User: The target is a type II toxin-antitoxin system HicB family antitoxin from Paracraurococcus ruber: MRTFERTYLYPLDVVVGPDVIIITCPDIPEMVACGGDDLAASVHAADDVLVSVLSGYVEGGRAIPVPSPAVGRPIARLPTQMVAKLLLHDVMLIDGVSDQRLAALLGVDRDTVRHLRAPMHSSTVGAIGEAFRAIGLRLVIAAHSVAATEDTAD

The starting design is a 70-residue minibinder: RLTLKQARRVVKTLAKDNNVKMTDEEVDEMAKIIAELSKGYYFSLRGLMEDASPEQRERIEKFIEKLKSN

Here is the predicted structure of the unmutated complex.
Amino acid sequence: MRTFERTYLYPLDVVVGPDVIIITCPDIPEMVACGGDDLAASVHAADDVLVSVLSGYVEGGRAIPVPSPAVGRPIARLPTQMVAKLLLHDVMLIDGVSDQRLAALLGVDRDTVRHLRAPMHSSTVGAIGEAFRAIGLRLVIAAHSVAATEDTAD
Amino acid sequence: RLTLKQARRVVKTLAKDNNVKMTDEEVDEMAKIIAELSKGYYFSLRGLMEDASPEQRERIEKFIEKLKSN
Repeated sequence: MRTFERTYLYPLDVVVGPDVIIITCPDIPEMVACGGDDLAASVHAADDVLVSVLSGYVEGGRAIPVPSPAVGRPIARLPTQMVAKLLLHDVMLIDGVSDQRLAALLGVDRDTVRHLRAPMHSSTVGAIGEAFRAIGLRLVIAAHSVAATEDTAD
Repeated sequence: RLTLKQARRVVKTLAKDNNVKMTDEEVDEMAKIIAELSKGYYFSLRGLMEDASPEQRERIEKFIEKLKSN
């Protein structure tokens, strides 16, 4: 049985400077989020920047960067629906499944597939699941801890 | 709305995090581009290219390539 598994849990590097907080992602070097002195707002904004950057990878037909281990760093929060679409994108790239092929397999037009694949376009979990089924996969969902408190679990 | 000083710090942080060596002139040149194109504190270098001139886009692309090659 073939298994394709990606968690899309991206660690963030936080640098607190004298006049700016700078947040970067080691797996996506071109991503930057900055804030003044509000760390929580800066981390939240980093999530939005990451969403935009990863959407660009999908639109550009590029493989989604593989996340580094967290190693005590905070993890960027991606919408659950987007994570499912990122997985679909990576599987389609690896298997060489085009938008047209997926449309034919689903019995829908190419615009429907384009919307289904667009990370920021709203789609149902059922529609995403049917896309995986059409390419011979069963979407399985698991939950993973994203809290960086492993060294203070007590 | 990054100031030039803030943009220089961003460039230095990105370079340091990715083991990219840059002269002060190279840092200042990239910082000027970022400060000019950024509309606020939250951006990606690739996103900045959407409003960039062809010359600015080429410089940003080269910087991205350096960051990724390490």

How does it sit?

Reply: All structures and effects on binding here are computed, not measured. The binder's first helix lies across target V15, D19 and I22. Binder Y41, F43 and L45 form backbone hydrogen bonds with target C34, V32 and E30, respectively, and the last helix rests against target P29 and E30. From here on, residues belong to the binder unless labelled as the target's.

User: True or false: the L14M, Y41L, Y42A, K68H mutant would outperform the starting design.

Reply: True, it is predicted to bind better, and these swaps carry forward. M14 settles against target E30 and V32, where leucine made only glancing contacts. L41 keeps the backbone bond, while A42 trades target C34 for A33 and still touches target A45. H68 replaces a salt bridge to target E30 with a hydrogen bond and removes a positive charge near target R62. No swap can be credited alone.

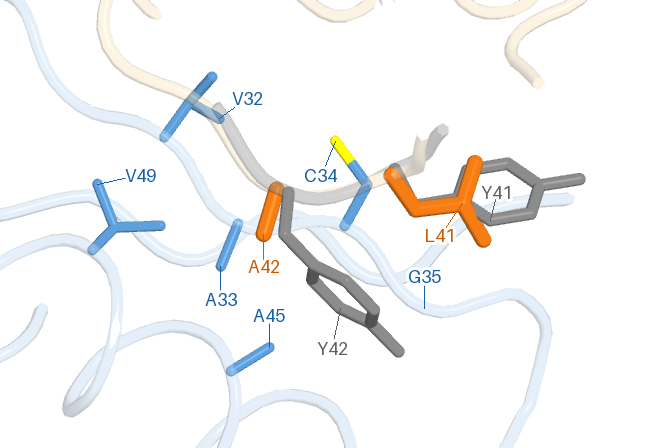
Y42A and Y41L beside target A33, C34 and A45, with old side chains gray, new ones orange and target residues blue. Dashes in these pictures mark polar contacts in a single prediction; some don't hold up in repeat predictions, and the text doesn't count them.

User: Would V10A with L67A be a step backward?

Reply: Yes, predicted binding worsens. V10 nestles against target I22 and V32, which alanine hardly reaches, while A67 still meets target P29. Reduced hydrophobic packing is a plausible cause, and both original residues stay.

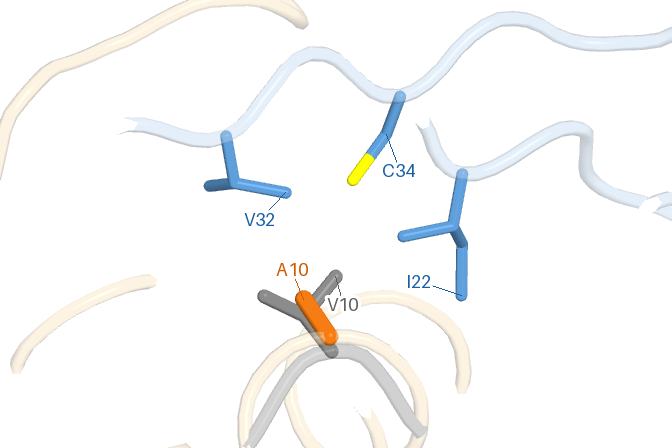
V10A beside target I22, V32 and C34.

User: Compare the K5L, Q6D, L41N, S44V mutant with the best design so far: which binds more tightly?

Reply: The best design so far, by prediction. V44 adds target E30 and V53 to serine's contact with target M31, and N41 keeps the backbone bond. But positions 5 and 6 let go of target D19, and R9 and V10 lose target I22, suggesting a loosened first helix.

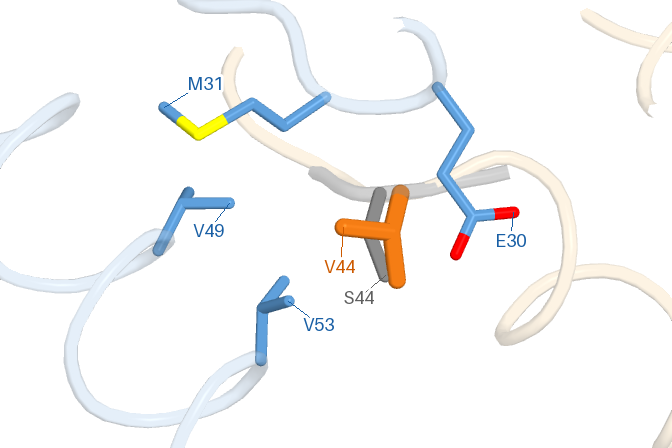
S44V beside target E30, M31 and V53.

User: Evaluate the effect of F43S with L45I on affinity.

Reply: Predicted affinity decreases. S43 loses phenylalanine's packing and backbone bond with target V32, and neighbouring A42 and S44 lose contacts too. I45 keeps its backbone bond to target E30. The aromatic ring may help seat the whole strand.

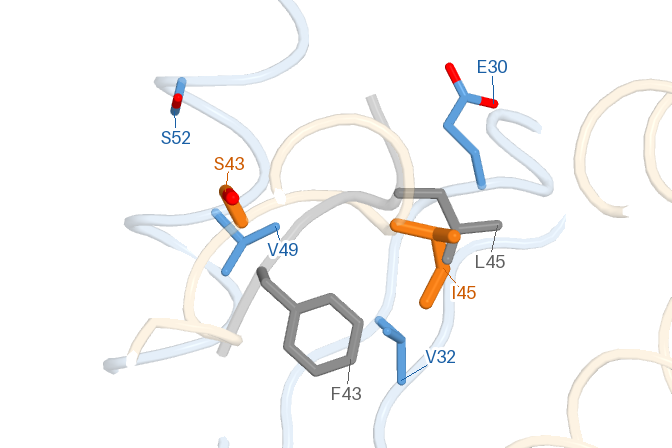
F43S and L45I beside target E30, V32 and V49.

User: Can you tell me whether K5N, F43Y, R46N and L67V together damage the interface?

Reply: Yes, binding is expected to suffer. N46 gives up arginine's salt bridge to target E30, and S44 slips off target M31. Positions 5, 43 and 67 keep much the same contacts, so the lost bridge is a suspect, though it isn't tested alone.

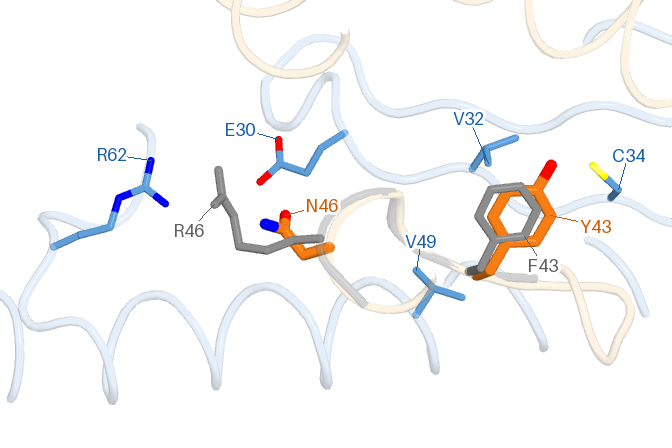
F43Y and R46N beside target E30, V32 and R62.

User: Can I order Q6S with A42M without worrying about losing binding?

Reply: No, modelled binding drops. S6 still hydrogen-bonds to target D19, but M42 loses alanine's contact with target A33, and F43 loses its backbone bond to target V32. The longer side chain may disturb the strand pairing.

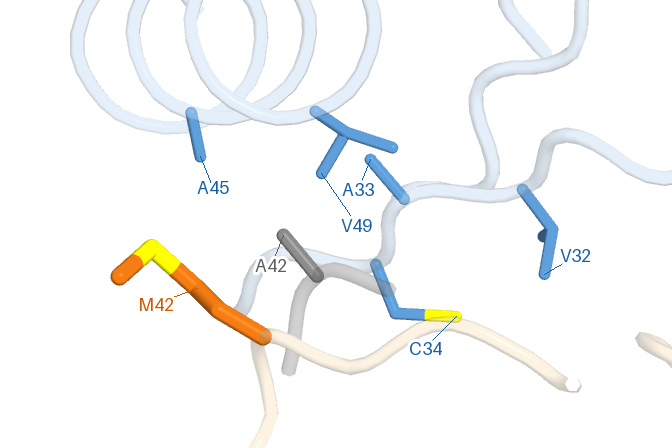
A42M beside target V32, A33 and A45.

User: True or false: the Q6G, L45E mutant would outperform the best design so far.

Reply: False, it is predicted to bind far worse. Q6 and L45 normally bond to the backbone of target D19 and E30, respectively, but this mutant cannot be placed reliably, so its contacts are unknown. Glycine may destabilize the helix, and glutamate may be a poor fit for a hydrophobic position.

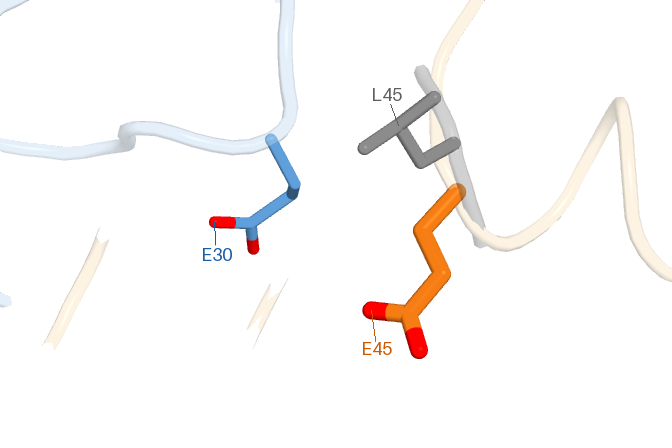
L45E shown with target E30.

User: Would combining K5Y, R9A, A42L and R46W set the binder back?

Reply: Yes, computed binding worsens. Y5 picks up target P18, but A9 and W46 forfeit salt bridges to target D19 and E30, respectively. With L42, as with methionine, the contact with target A33 and F43's backbone bond both disappear. Any of these losses could contribute.

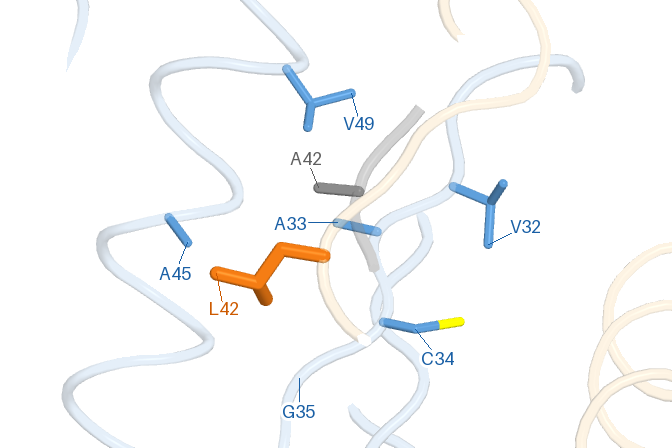
A42L beside target V32, A33 and A45.

User: Which binds more tightly, the D17K, K66A mutant or the best design so far?

Reply: The mutant is predicted to, so both swaps carry forward. D17 hydrogen-bonds to target T24 but puts a negative charge beside target D13. Lysine instead rests against that aspartate, and T13 gains contact with target V15. Position 66 has no lasting target contact either way, so relief of charge repulsion is the likelier explanation.

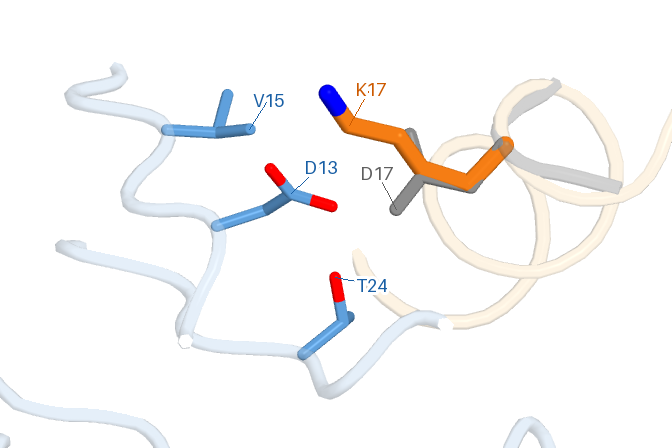
D17K beside target D13, V15 and T24.

User: How do L41F, F43L, I64L and L67F together affect affinity?

Reply: Modelled affinity decreases. F41 extends onto target G35 and G36, L64 meets target E30, and F67 stays on target P29. However, L43 shifts to target C34 and loses the backbone bond with target V32. The extra packing apparently fails to offset poorer strand pairing.

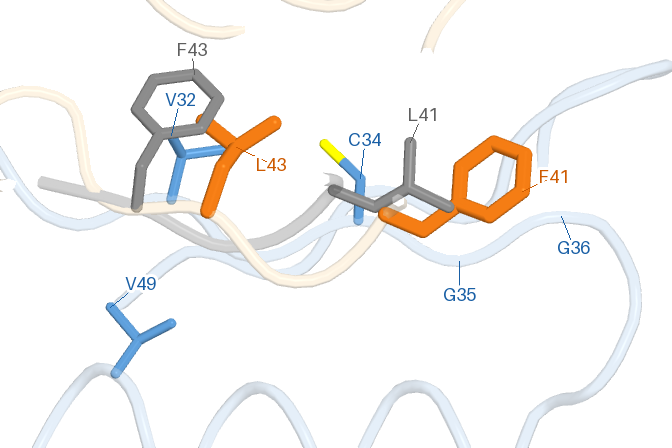
L41F and F43L beside target V32, C34, G35 and G36.

User: Does M14F with K17V damage the interface?

Reply: Yes, predicted binding suffers badly. V17 loses lysine's contact with target D13. F14 reaches beyond methionine's partners to target T24 and M31, while A42 and S44 lose target A45 and M31, respectively. The ring may crowd the strand, but its effect can't be separated from the lost charge.

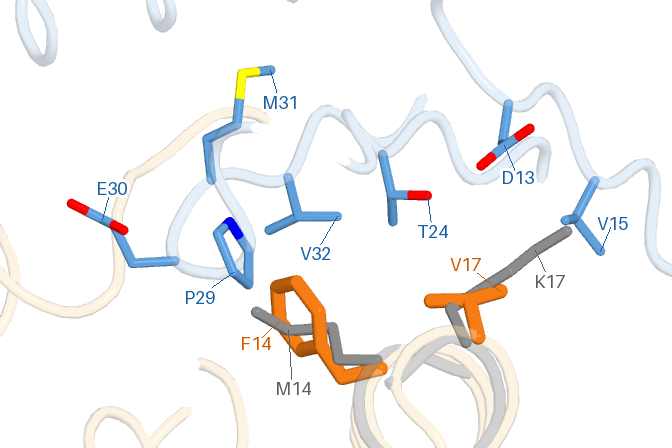
M14F and K17V beside target D13, T24, M31 and V32.

User: Could I order R9Q with H68E and expect to keep binding?

Reply: Yes, binding is predicted to improve, and both swaps carry forward. Q9 replaces arginine's salt bridge to target D19 with a hydrogen bond and stays against target V20. Salt bridges appear from K5 to target D19 and from K17 to target D13, and R46 gains a backbone hydrogen bond to target E30. E68 loses histidine's contacts and sits near that same acidic residue, so its own contacts don't explain the gain.

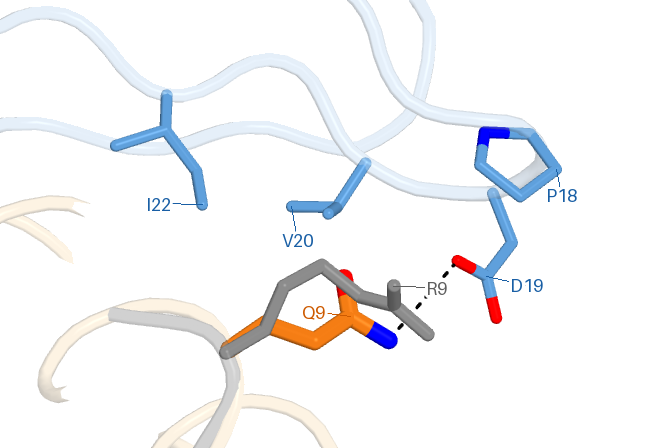
R9Q beside target P18, D19 and V20.

User: True or false: the T13V, K21E mutant would beat the best design so far.

Reply: False, the two roughly tie in predicted binding, so neither swap is kept. Valine resembles threonine in shape and touches the same target residues, V15 and I22. Position 21 lies in a loop with no stable target contact before or after.

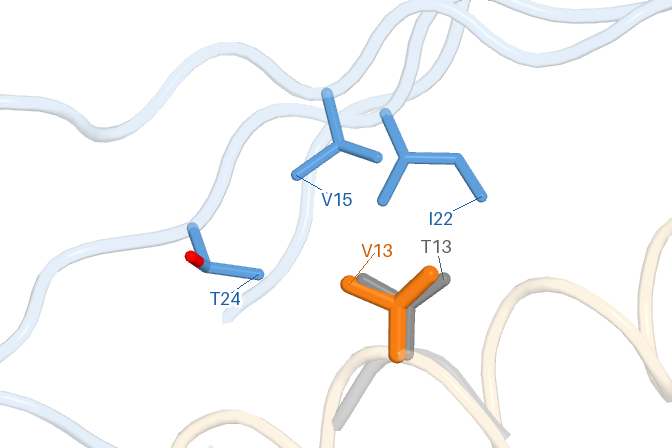
T13V beside target V15, I22 and T24.

User: Would K5N, F43K, R46M and L67R be a step backward?

Reply: Yes, a large one in predicted binding. The mutant has no dependable placement, so only the old contacts offer clues. The swaps remove the charges that pair with target D19 and E30, and put charged side chains where hydrophobic ones meet target V32 and P29.

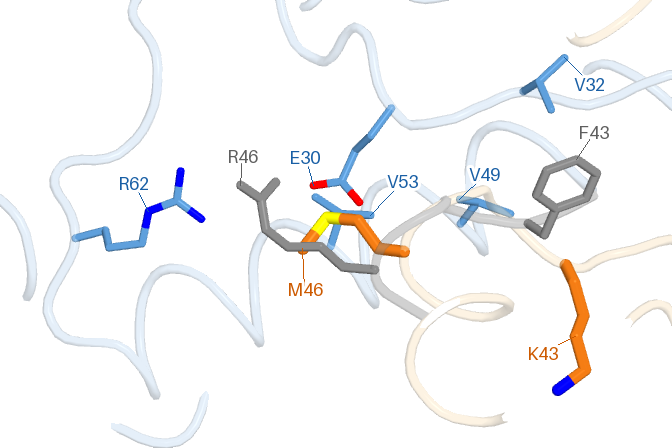
F43K and R46M, overlaid on the earlier design's pose, beside target E30, V32 and R62.

User: Compare T13V plus K62A with the best design so far: which binds more tightly?

Reply: Neither; they look equivalent in the predictions, and the design stays unchanged. V13 again covers target V15 and I22, and position 62 makes no consistent target contact. Threonine's hydroxyl seems dispensable here.

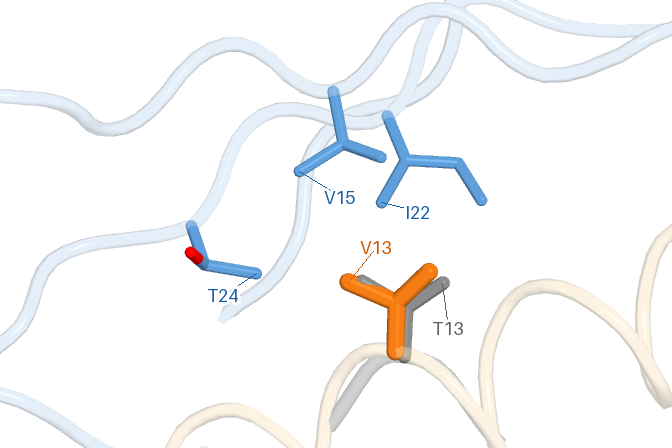
T13V with target V15, I22 and T24.

User: Evaluate the effect of L2E, T13E, A42H and E68P on affinity.

Reply: Computed affinity falls sharply. E2 loses leucine's contact with target C34, and E13 brings a charge against hydrophobic target V15 and I22. H42 leaves target A33 and bonds to the backbone of target C34. P68 touches target P29 but may disrupt its own helix. The blame could be shared.

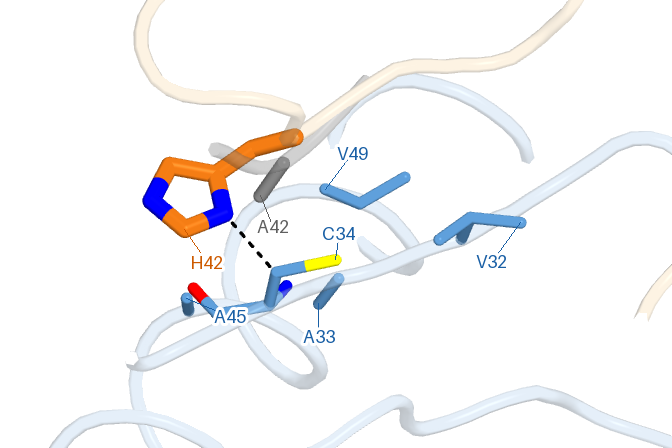
A42H beside target A33, C34 and A45.

User: Can you tell whether Q9E, K17R, R46K and E68F harm the interface?

Reply: Yes, binding is expected to suffer. E9 keeps a hydrogen bond to target D19 but sets a like charge beside it. R17 and K46 still touch target D13 and E30, respectively, yet neither forms the earlier salt bridge. F68's new packing against target P29 and E30 apparently doesn't compensate.

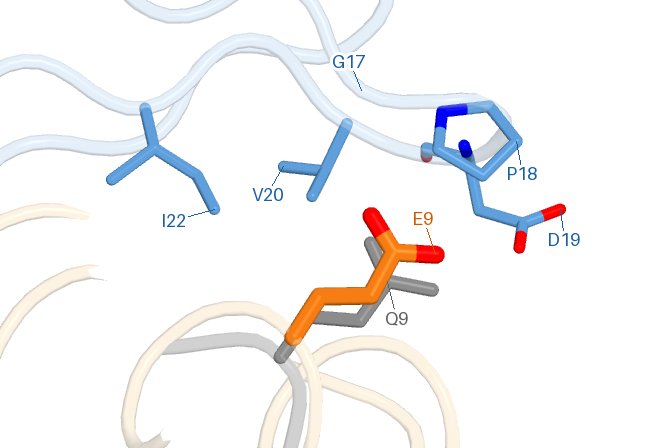
Q9E beside target P18, D19 and V20.

User: Which design is best overall?

Reply: The one carrying R9Q, L14M, D17K, Y41L, Y42A, K66A and K68E relative to the start. It is predicted to bind far better than the starting design, with a confidently modelled interface: RLTLKQARQVVKTMAKKNNVKMTDEEVDEMAKIIAELSKGLAFSLRGLMEDASPEQRERIEKFIEALESN

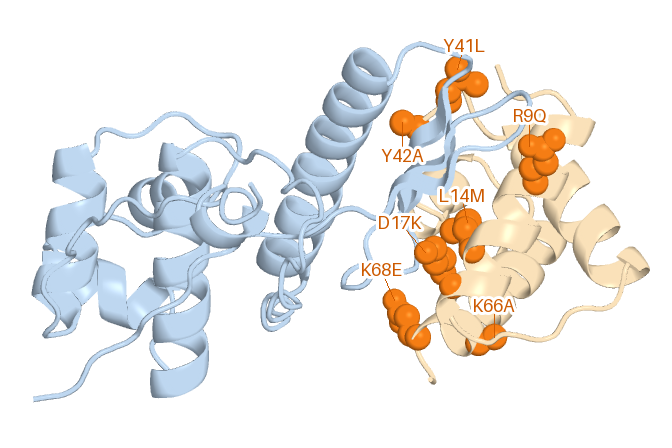
The final complex, with the target pale blue, the binder pale orange and side chains that differ from the start as orange spheres.

User: What does this target want from a binder?

Reply: The predictions favor backbone pairing from binder positions 41, 43 and 45 to target C34, V32 and E30, supported by leucine at 41 and 45, a small alanine at 42 and phenylalanine at 43. Along the first helix, they favor V10 and a flexible M14 against target V32, with threonine or valine at 13 over target V15 and I22. Around that core, they favor partners for the target's acids: K5 and Q9 for target D19, K17 for target D13, and R46 for target E30.

Because the swaps come in groups, single-position preferences are inferences. With that caution, the predictions argue against bulk at 42, a ring at 14, replacing F43, charges at 13, 43 or 45, and acidic side chains facing target D13 or D19.